Client: The target is the antibiotic biosynthesis monooxygenase from Photobacterium.

Target sequence: MIYLLAEIKANSHCIEKAKALLESLIAPTHLEAGCESYKLFADQNEAGLFVMQEVWLSQAHLDAHLESAHFLNFLTTADEYKLFEYVKLRPMNLVG

Starting minibinder: NDEVDESEPVSERQRYLANFILKKMPEFYEDLYKSLSPKNQELARRFKEDLKTLSKKDQDRVVRLVRRHLRAQ

Computed backbone of the complex, before any changes:
Amino acid sequence: MIYLLAEIKANSHCIEKAKALLESLIAPTHLEAGCESYKLFADQNEAGLFVMQEVWLSQAHLDAHLESAHFLNFLTTADEYKLFEYVKLRPMNLVG
Amino acid sequence: NDEVDESEPVSERQRYLANFILKKMPEFYEDLYKSLSPKNQELARRFKEDLKTLSKKDQDRVVRLVRRHLRAQ
């Protein structure tokens, strides 16, 4: 099991567009083999700060996700419109 | 260590992923950068700035270095 939190900060002038792009990943990602969880959260206090909570059966499944057409569309759109300031990946261990 | 597996091809998707990672994930970039020779540090820096200034061969080398670093995490 791969447990991952992706912290994603949208640039301040495009928060709604950045949110919409992140939301567009959810449905096609749930259809992928090995996707056990894929949920988008918005921070309650910091505008434009999101967290994608992900659980994958294996590294190979996560690698396939990163090569998917919907993820390529995310990468190219995010870069073209300068939607994000930074991404921080936090691999996690399940404790409880 | 600058060794990369040149037998595994570089896809267009991997190139876009590497570009995104180097530009948007500064901790990853710095960890990778510190692990590289001066020659590969310069390639990674140029790739991050504007990958289109590099030859296709040099772009592929950076993608392979990023891919290797991701797998070592």

Consultant: All the structures and binding outcomes here are computed predictions, not measurements.

Client: The first candidate makes two swaps in the binder's first helix, Leu17→Ile and Phe20→Arg. How does it do?

Consultant: It ranks worse than the start and has no reliable placement on the target. Originally, Leu17 rests against the target's Leu66 and Leu75, and Phe20 against its Phe74, Leu75 and Val87. A charged arginine probably suits that oily patch poorly, but the swaps come together, so neither can be singled out.

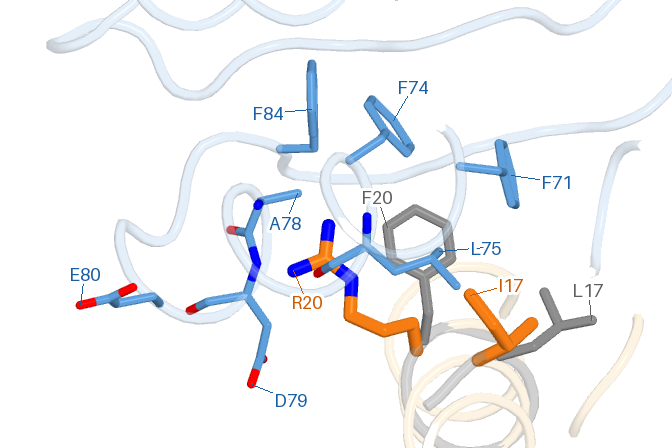
Leu17→Ile and Phe20→Arg overlaid on the earlier pose, with old side chains gray, new ones orange, and target residues, including Phe74, Leu75 and Phe84, blue. In every panel, a dashed line is a polar contact in that particular model; the text goes by what most predictions agree on, which may be fewer bonds.

Client: What about Arg13→Pro, early in that helix?

Consultant: This ranks better and becomes the working design. Proline keeps arginine's packing against the target's Glu67 and Leu72 but gives up its hydrogen bond to the Glu67 backbone. The contacts don't explain the gain, though proline often fits well in a helix's opening turn.

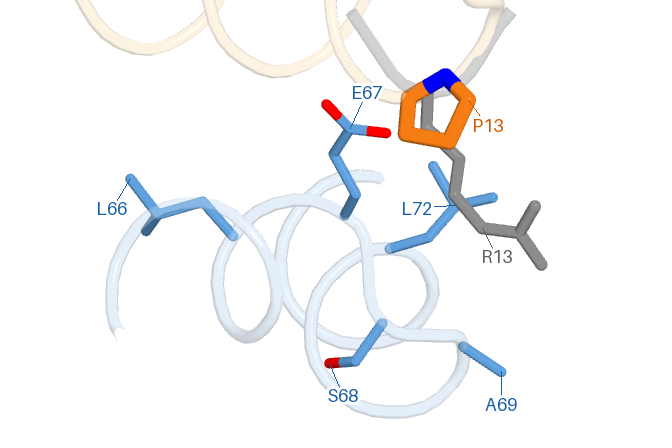
Arg13→Pro beside target Glu67 and Leu72.

Client: And Lys24→Asn, at the helix's other end?

Consultant: The candidate ranks better, so the swap is kept. Lysine hydrogen-bonds to the backbone of target Phe84 and lies against Phe84, Tyr86 and Val87. Asparagine retains only the packing and backbone-to-backbone hydrogen bond with Val87, while the binder's Phe20 gains contact with target Ala78 and Phe84. The shorter side chain may let that ring settle in more closely.

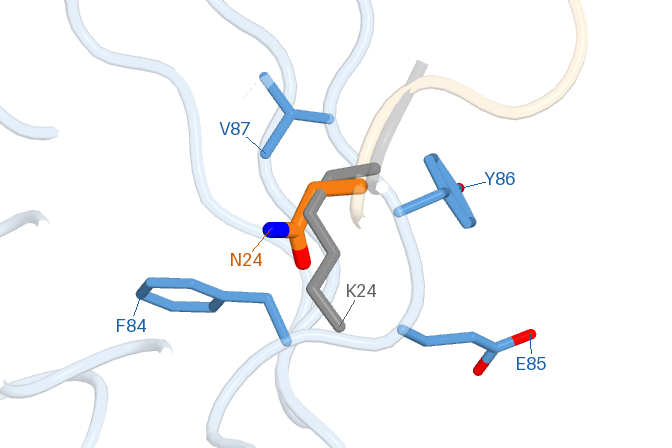
Lys24→Asn beside target Phe84, Tyr86 and Val87.

Client: How do Gln14→Glu and Tyr16→Arg fare together?

Consultant: They rank worse than the working design. Position 14 loses its hydrogen bond to target Glu67, and arginine only grazes the target's Leu72, Leu75 and Thr76, where tyrosine packs. The binder's Pro26 gains contact with target Tyr86, and its Glu27 a salt bridge with target Lys88, without making up the difference. Lost packing or repulsion between the glutamates at binder 14 and target 67 could be responsible.

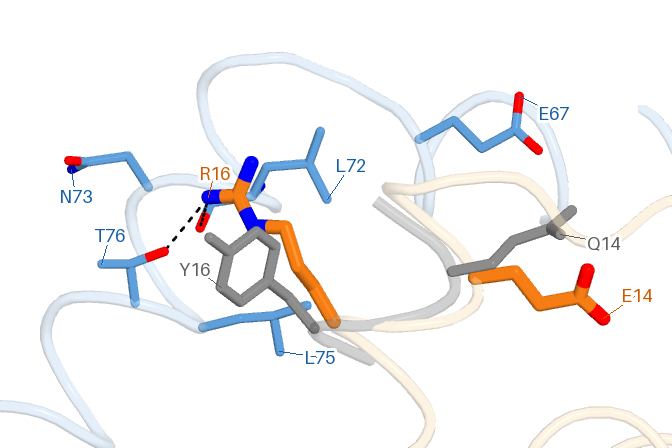
Gln14→Glu and Tyr16→Arg near target Glu67, Leu72, Leu75 and Thr76.

Client: What does Lys23→Glu do, late in the first helix?

Consultant: It ranks worse. Lysine forms a salt bridge with the target's Asp79, despite lying near its positively charged Lys82. Glutamate makes no lasting target contact, plausibly because Asp79 repels it.

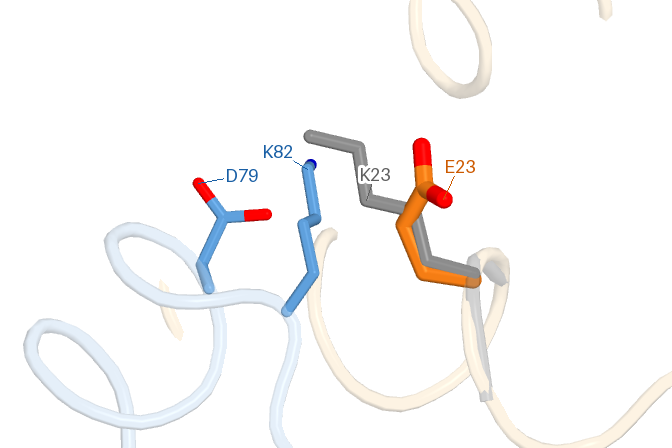
Lys23→Glu near target Asp79 and Lys82.

Client: Suppose Leu17→Met is paired with Lys23→Arg?

Consultant: That pairing ranks far worse. Methionine keeps leucine's contacts with target Leu66 and Leu75 and adds Phe71, while arginine preserves the bridge to target Asp79, still near Lys82. The binder's Pro26 and Glu27 pick up target Tyr86 and Lys88, and its Asn24 stops packing against target Val87. These changes neither explain so large a drop nor show which swap causes it.

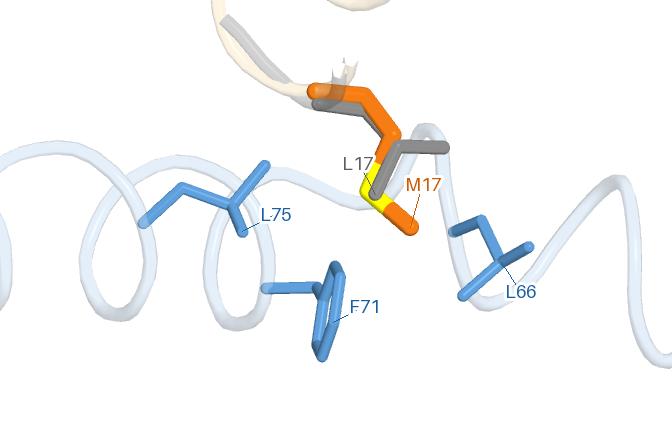
Leu17→Met among target Leu66, Phe71 and Leu75.

Client: And Lys23→Leu by itself?

Consultant: It ranks far worse. Leucine has no charge to pair with target Asp79 and merely brushes it. Losing the salt bridge probably matters, as with glutamate, though the contacts don't say why this drop is larger.

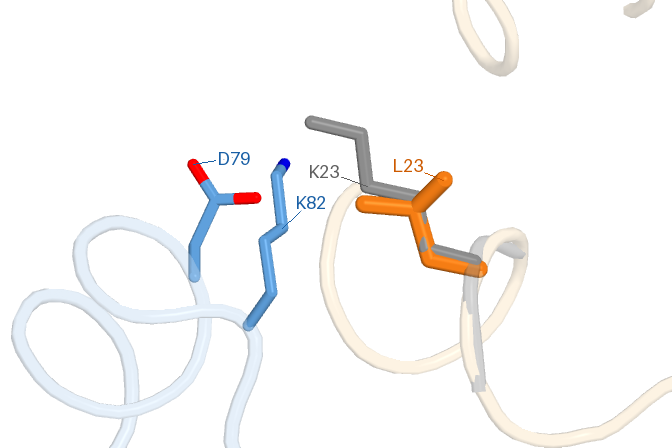
Lys23→Leu near target Asp79 and Lys82.

Client: What happens with Pro13→Asn plus Pro26→Asp, in the second helix?

Consultant: The candidate ranks far better, and both swaps enter the working design. Where Pro13 simply leans on target Glu67, asparagine hydrogen-bonds to the backbone of Leu66, Glu67 and Ser68 and packs against Glu67 and Leu72. Its short amide seems well matched to backbone exposed where a target helix ends. Asp26 loses proline's faint touch on target Tyr86, and the binder's Leu17 loses contact with target Leu66. The new hydrogen bonds are an appealing explanation, but this pair alone can't assign the credit.

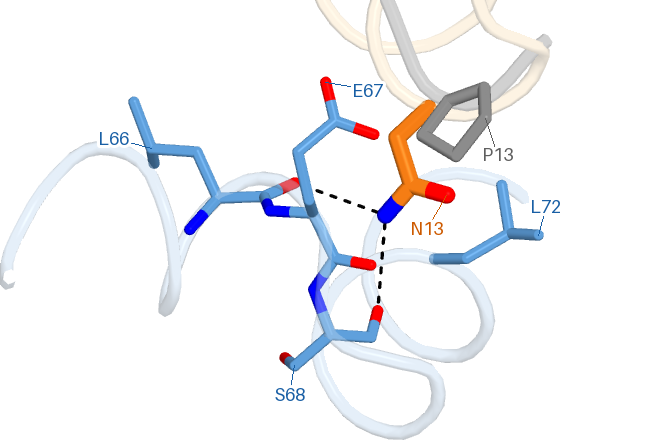
Pro13→Asn beside target Leu66, Glu67, Ser68 and Leu72.

Client: How about Asn13→Gln with Phe20→Tyr?

Consultant: Together they rank far worse, with no dependable binding position predicted. Glutamine may be too long to reproduce asparagine's backbone bonds. Tyrosine brings a hydroxyl to the hydrophobic patch that Phe20 occupies, formed by target Phe74, Leu75, Ala78, Phe84 and Val87. Either change could be the trouble.

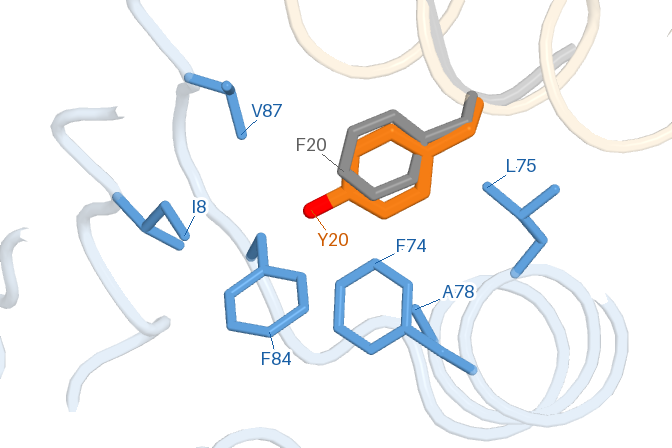
Phe20→Tyr overlaid on the earlier pose, among target Phe74, Leu75, Ala78, Phe84 and Val87.

Client: Where does Leu17→His land?

Consultant: It ranks far worse than the working design. Leucine sits against target Leu75, whereas the histidine candidate can't be placed with confidence. A polar ring is probably a poor partner for that nonpolar surface.

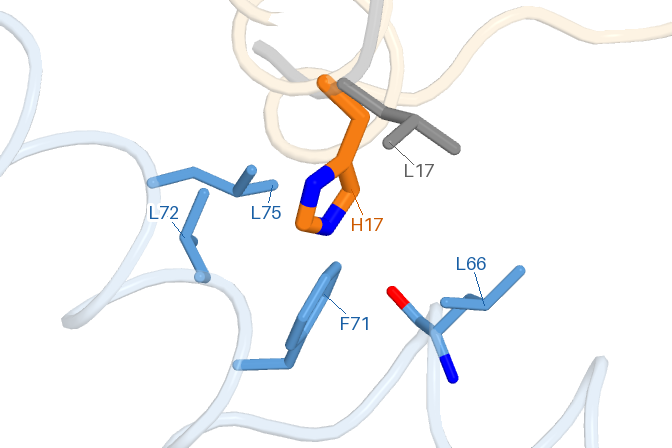
Leu17→His overlaid on the earlier pose, near target Leu66, Phe71 and Leu75.

Client: What about Tyr16→Leu?

Consultant: That ranks far worse. Tyrosine spans the target's Leu72, Leu75 and Thr76, but leucine reaches only Thr76. Nearby, the binder's Ser11 loses its hydrogen bond to target Glu67, and its Asn13 loses those to the Leu66 and Glu67 backbone, though it gains a different one to Glu67. Reduced coverage at position 16 may shift the helix enough to disturb this network.

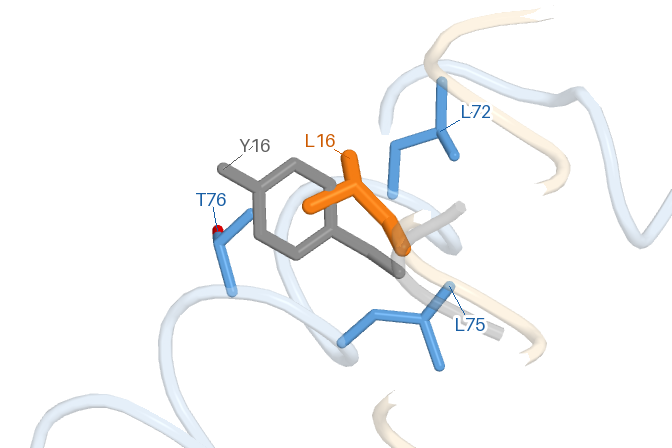
Tyr16→Leu facing target Leu72, Leu75 and Thr76.

Client: And Leu17→Ile, this time alone?

Consultant: On its own it ranks far worse. Isoleucine keeps leucine's contact with target Leu75 and adds Leu66 and Phe71, so the contacts don't account for the result. Branching next to the backbone is less comfortable in a helix, which might contribute. Touching more residues doesn't necessarily improve a design.

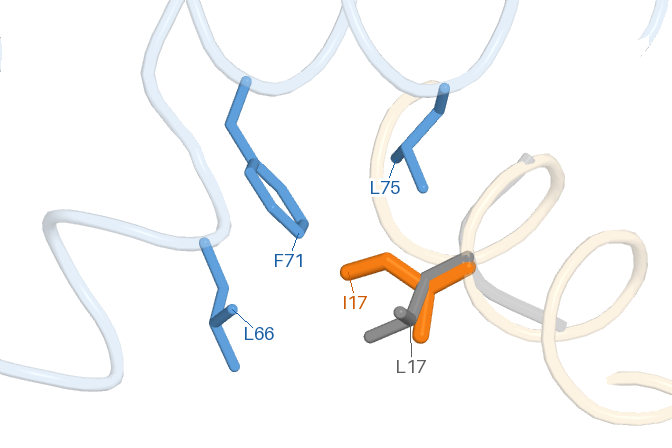
Leu17→Ile among target Leu66, Phe71 and Leu75.

Client: How does Asn13→Leu compare?

Consultant: This candidate ranks far worse, and its position on the target is uncertain. Leucine is close to asparagine in size, but its side chain cannot hydrogen-bond to the target backbone at Leu66, Glu67 and Ser68. That suggests the amide matters beyond the space it fills.

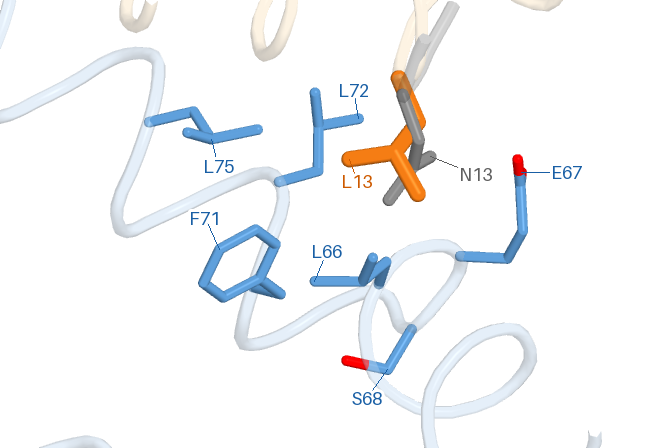
Asn13→Leu overlaid on the earlier pose, beside target Leu66, Glu67, Ser68 and Leu72.

Client: What does Tyr16→Phe change?

Consultant: It ranks about the same, so tyrosine stays. Phenylalanine covers the same target residues, Leu72, Leu75 and Thr76, and the binder's Leu17 picks up target Phe71. The tyrosine hydroxyl appears dispensable, with the ring doing the packing.

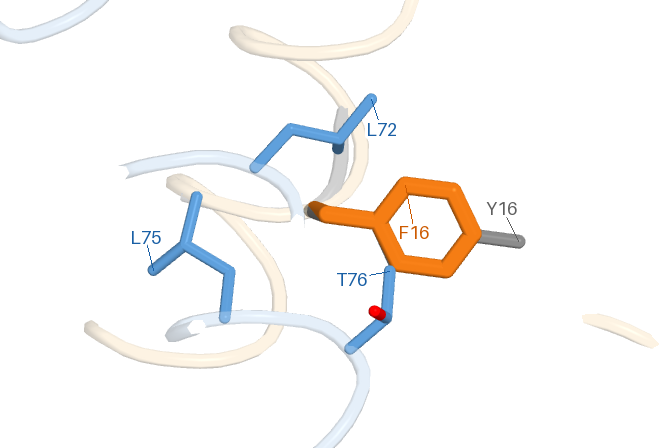
Tyr16→Phe facing target Leu72, Leu75 and Thr76.

Client: And Leu17→Tyr?

Consultant: Tyrosine there ranks far worse, and no trustworthy complex emerges. Its large ring probably can't fit where leucine meets target Leu75.

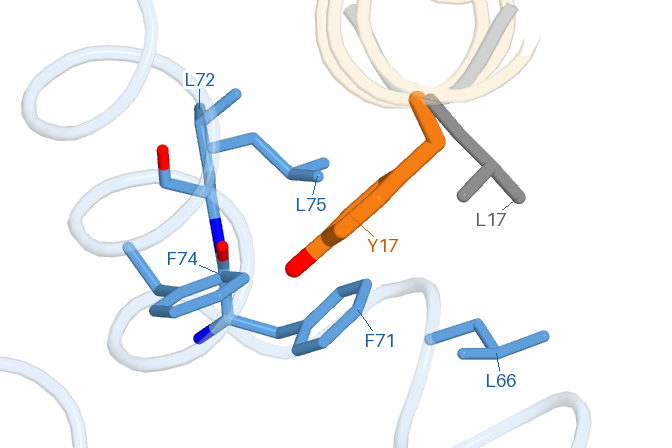
Leu17→Tyr overlaid on the earlier pose, near target Leu66, Phe71, Phe74 and Leu75.

Client: How does Tyr16→Met do?

Consultant: It ranks roughly level with the working design and isn't adopted. Like tyrosine, methionine lies across target Leu72, Leu75 and Thr76, and it also reaches Asp79. An aromatic ring therefore seems optional, since a long, flexible nonpolar chain can cover the stretch that leucine doesn't.

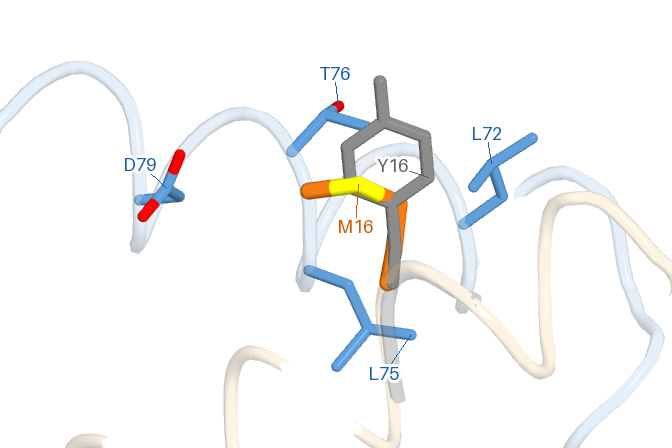
Tyr16→Met facing target Leu72, Leu75, Thr76 and Asp79.

Client: What about Ser11→Glu, in the loop before the first helix?

Consultant: The swap ranks far worse and leaves the binder without a convincing placement. Serine hydrogen-bonds to target Glu67. Glutamate would replace that small donor with a longer, negative side chain, which Glu67 likely repels.

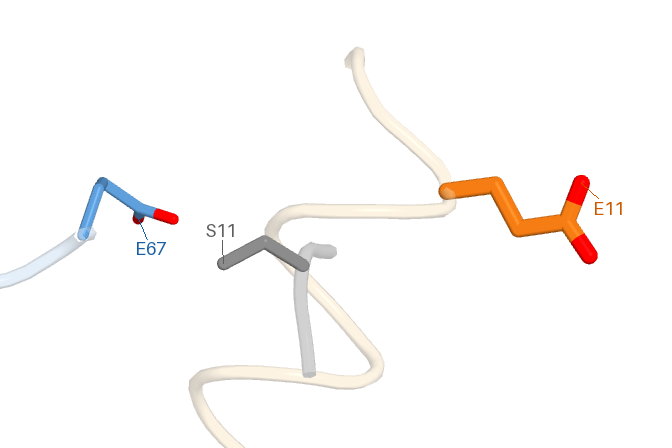
Ser11→Glu overlaid on the earlier pose, beside target Glu67.

Client: And Asn24→Leu?

Consultant: The ranking is essentially unchanged, so asparagine remains. Leucine keeps the backbone bond and packing with target Val87 and adds contact with Phe84, Glu85 and Tyr86. Meanwhile, the binder's Asn19 loses a hydrogen bond to target Asp79, and its Phe20 loses contact with target Phe84. The gains and losses may cancel.

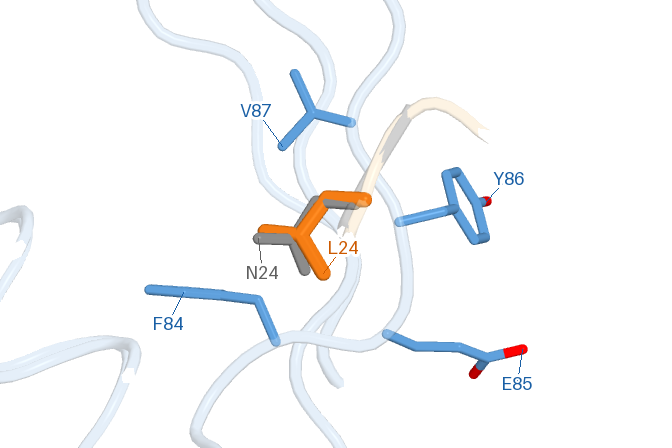
Asn24→Leu along target Phe84, Glu85, Tyr86 and Val87.

Client: What comes of Asn13→Thr?

Consultant: It ranks far worse. Threonine still rests against target Glu67 and Leu72 but makes none of asparagine's hydrogen bonds to the target backbone, and the binder's Phe20 loses contact with target Phe84. Polarity alone seems insufficient without the amide's reach and geometry.

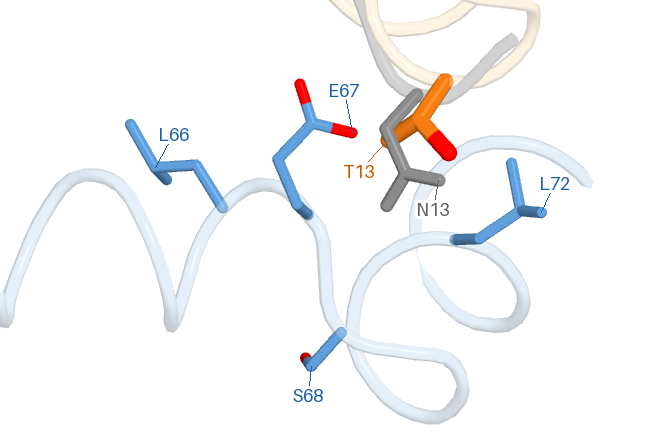
Asn13→Thr beside target Leu66, Glu67, Ser68 and Leu72.

Client: Which design comes out best overall?

Consultant: The one carrying Arg13→Asn, by way of proline, together with Lys24→Asn and Pro26→Asp. It ranks far better than the start, and its interface is predicted with confidence.

Final sequence: NDEVDESEPVSENQRYLANFILKNMDEFYEDLYKSLSPKNQELARRFKEDLKTLSKKDQDRVVRLVRRHLRAQ

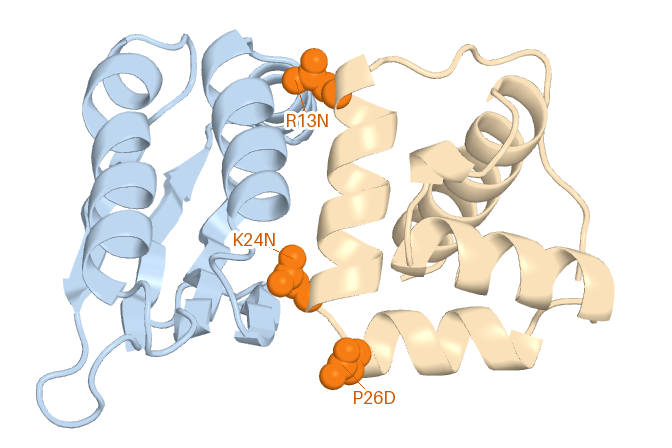
The whole final complex, with the target pale blue, the binder pale orange and side chains that differ from the start as orange spheres.

Client: So what does this target want from a binder?

Consultant: The predictions favor a helix with a hydrophobic middle and polar anchors at both ends. At one end, they favor the binder's Ser11 bonding to target Glu67, and its Asn13 bonding to the target backbone from Leu66 to Ser68. Avoid glutamate at 11, and leucine or threonine at 13.

In the middle, binder position 16 does best with a largely nonpolar side chain that spans target Leu72, Leu75 and Thr76. Tyrosine, phenylalanine and methionine all serve, while leucine falls short. Position 17 favors leucine against target Leu75, over isoleucine, histidine or tyrosine. The binder's Phe20 fills the patch between the target's helix and Val87 and is sensible to keep, although its replacements appear only in paired swaps.

At the other end, the binder's Asn19 and Lys23 engage target Asp79, and removing or reversing the charge at 23 is disfavored. Position 24 bonds to target Val87 through its backbone and accepts asparagine or leucine, with asparagine preferred to lysine. Beside it, the binder's Met25 completes the modelled interface against target Val87 and Leu89.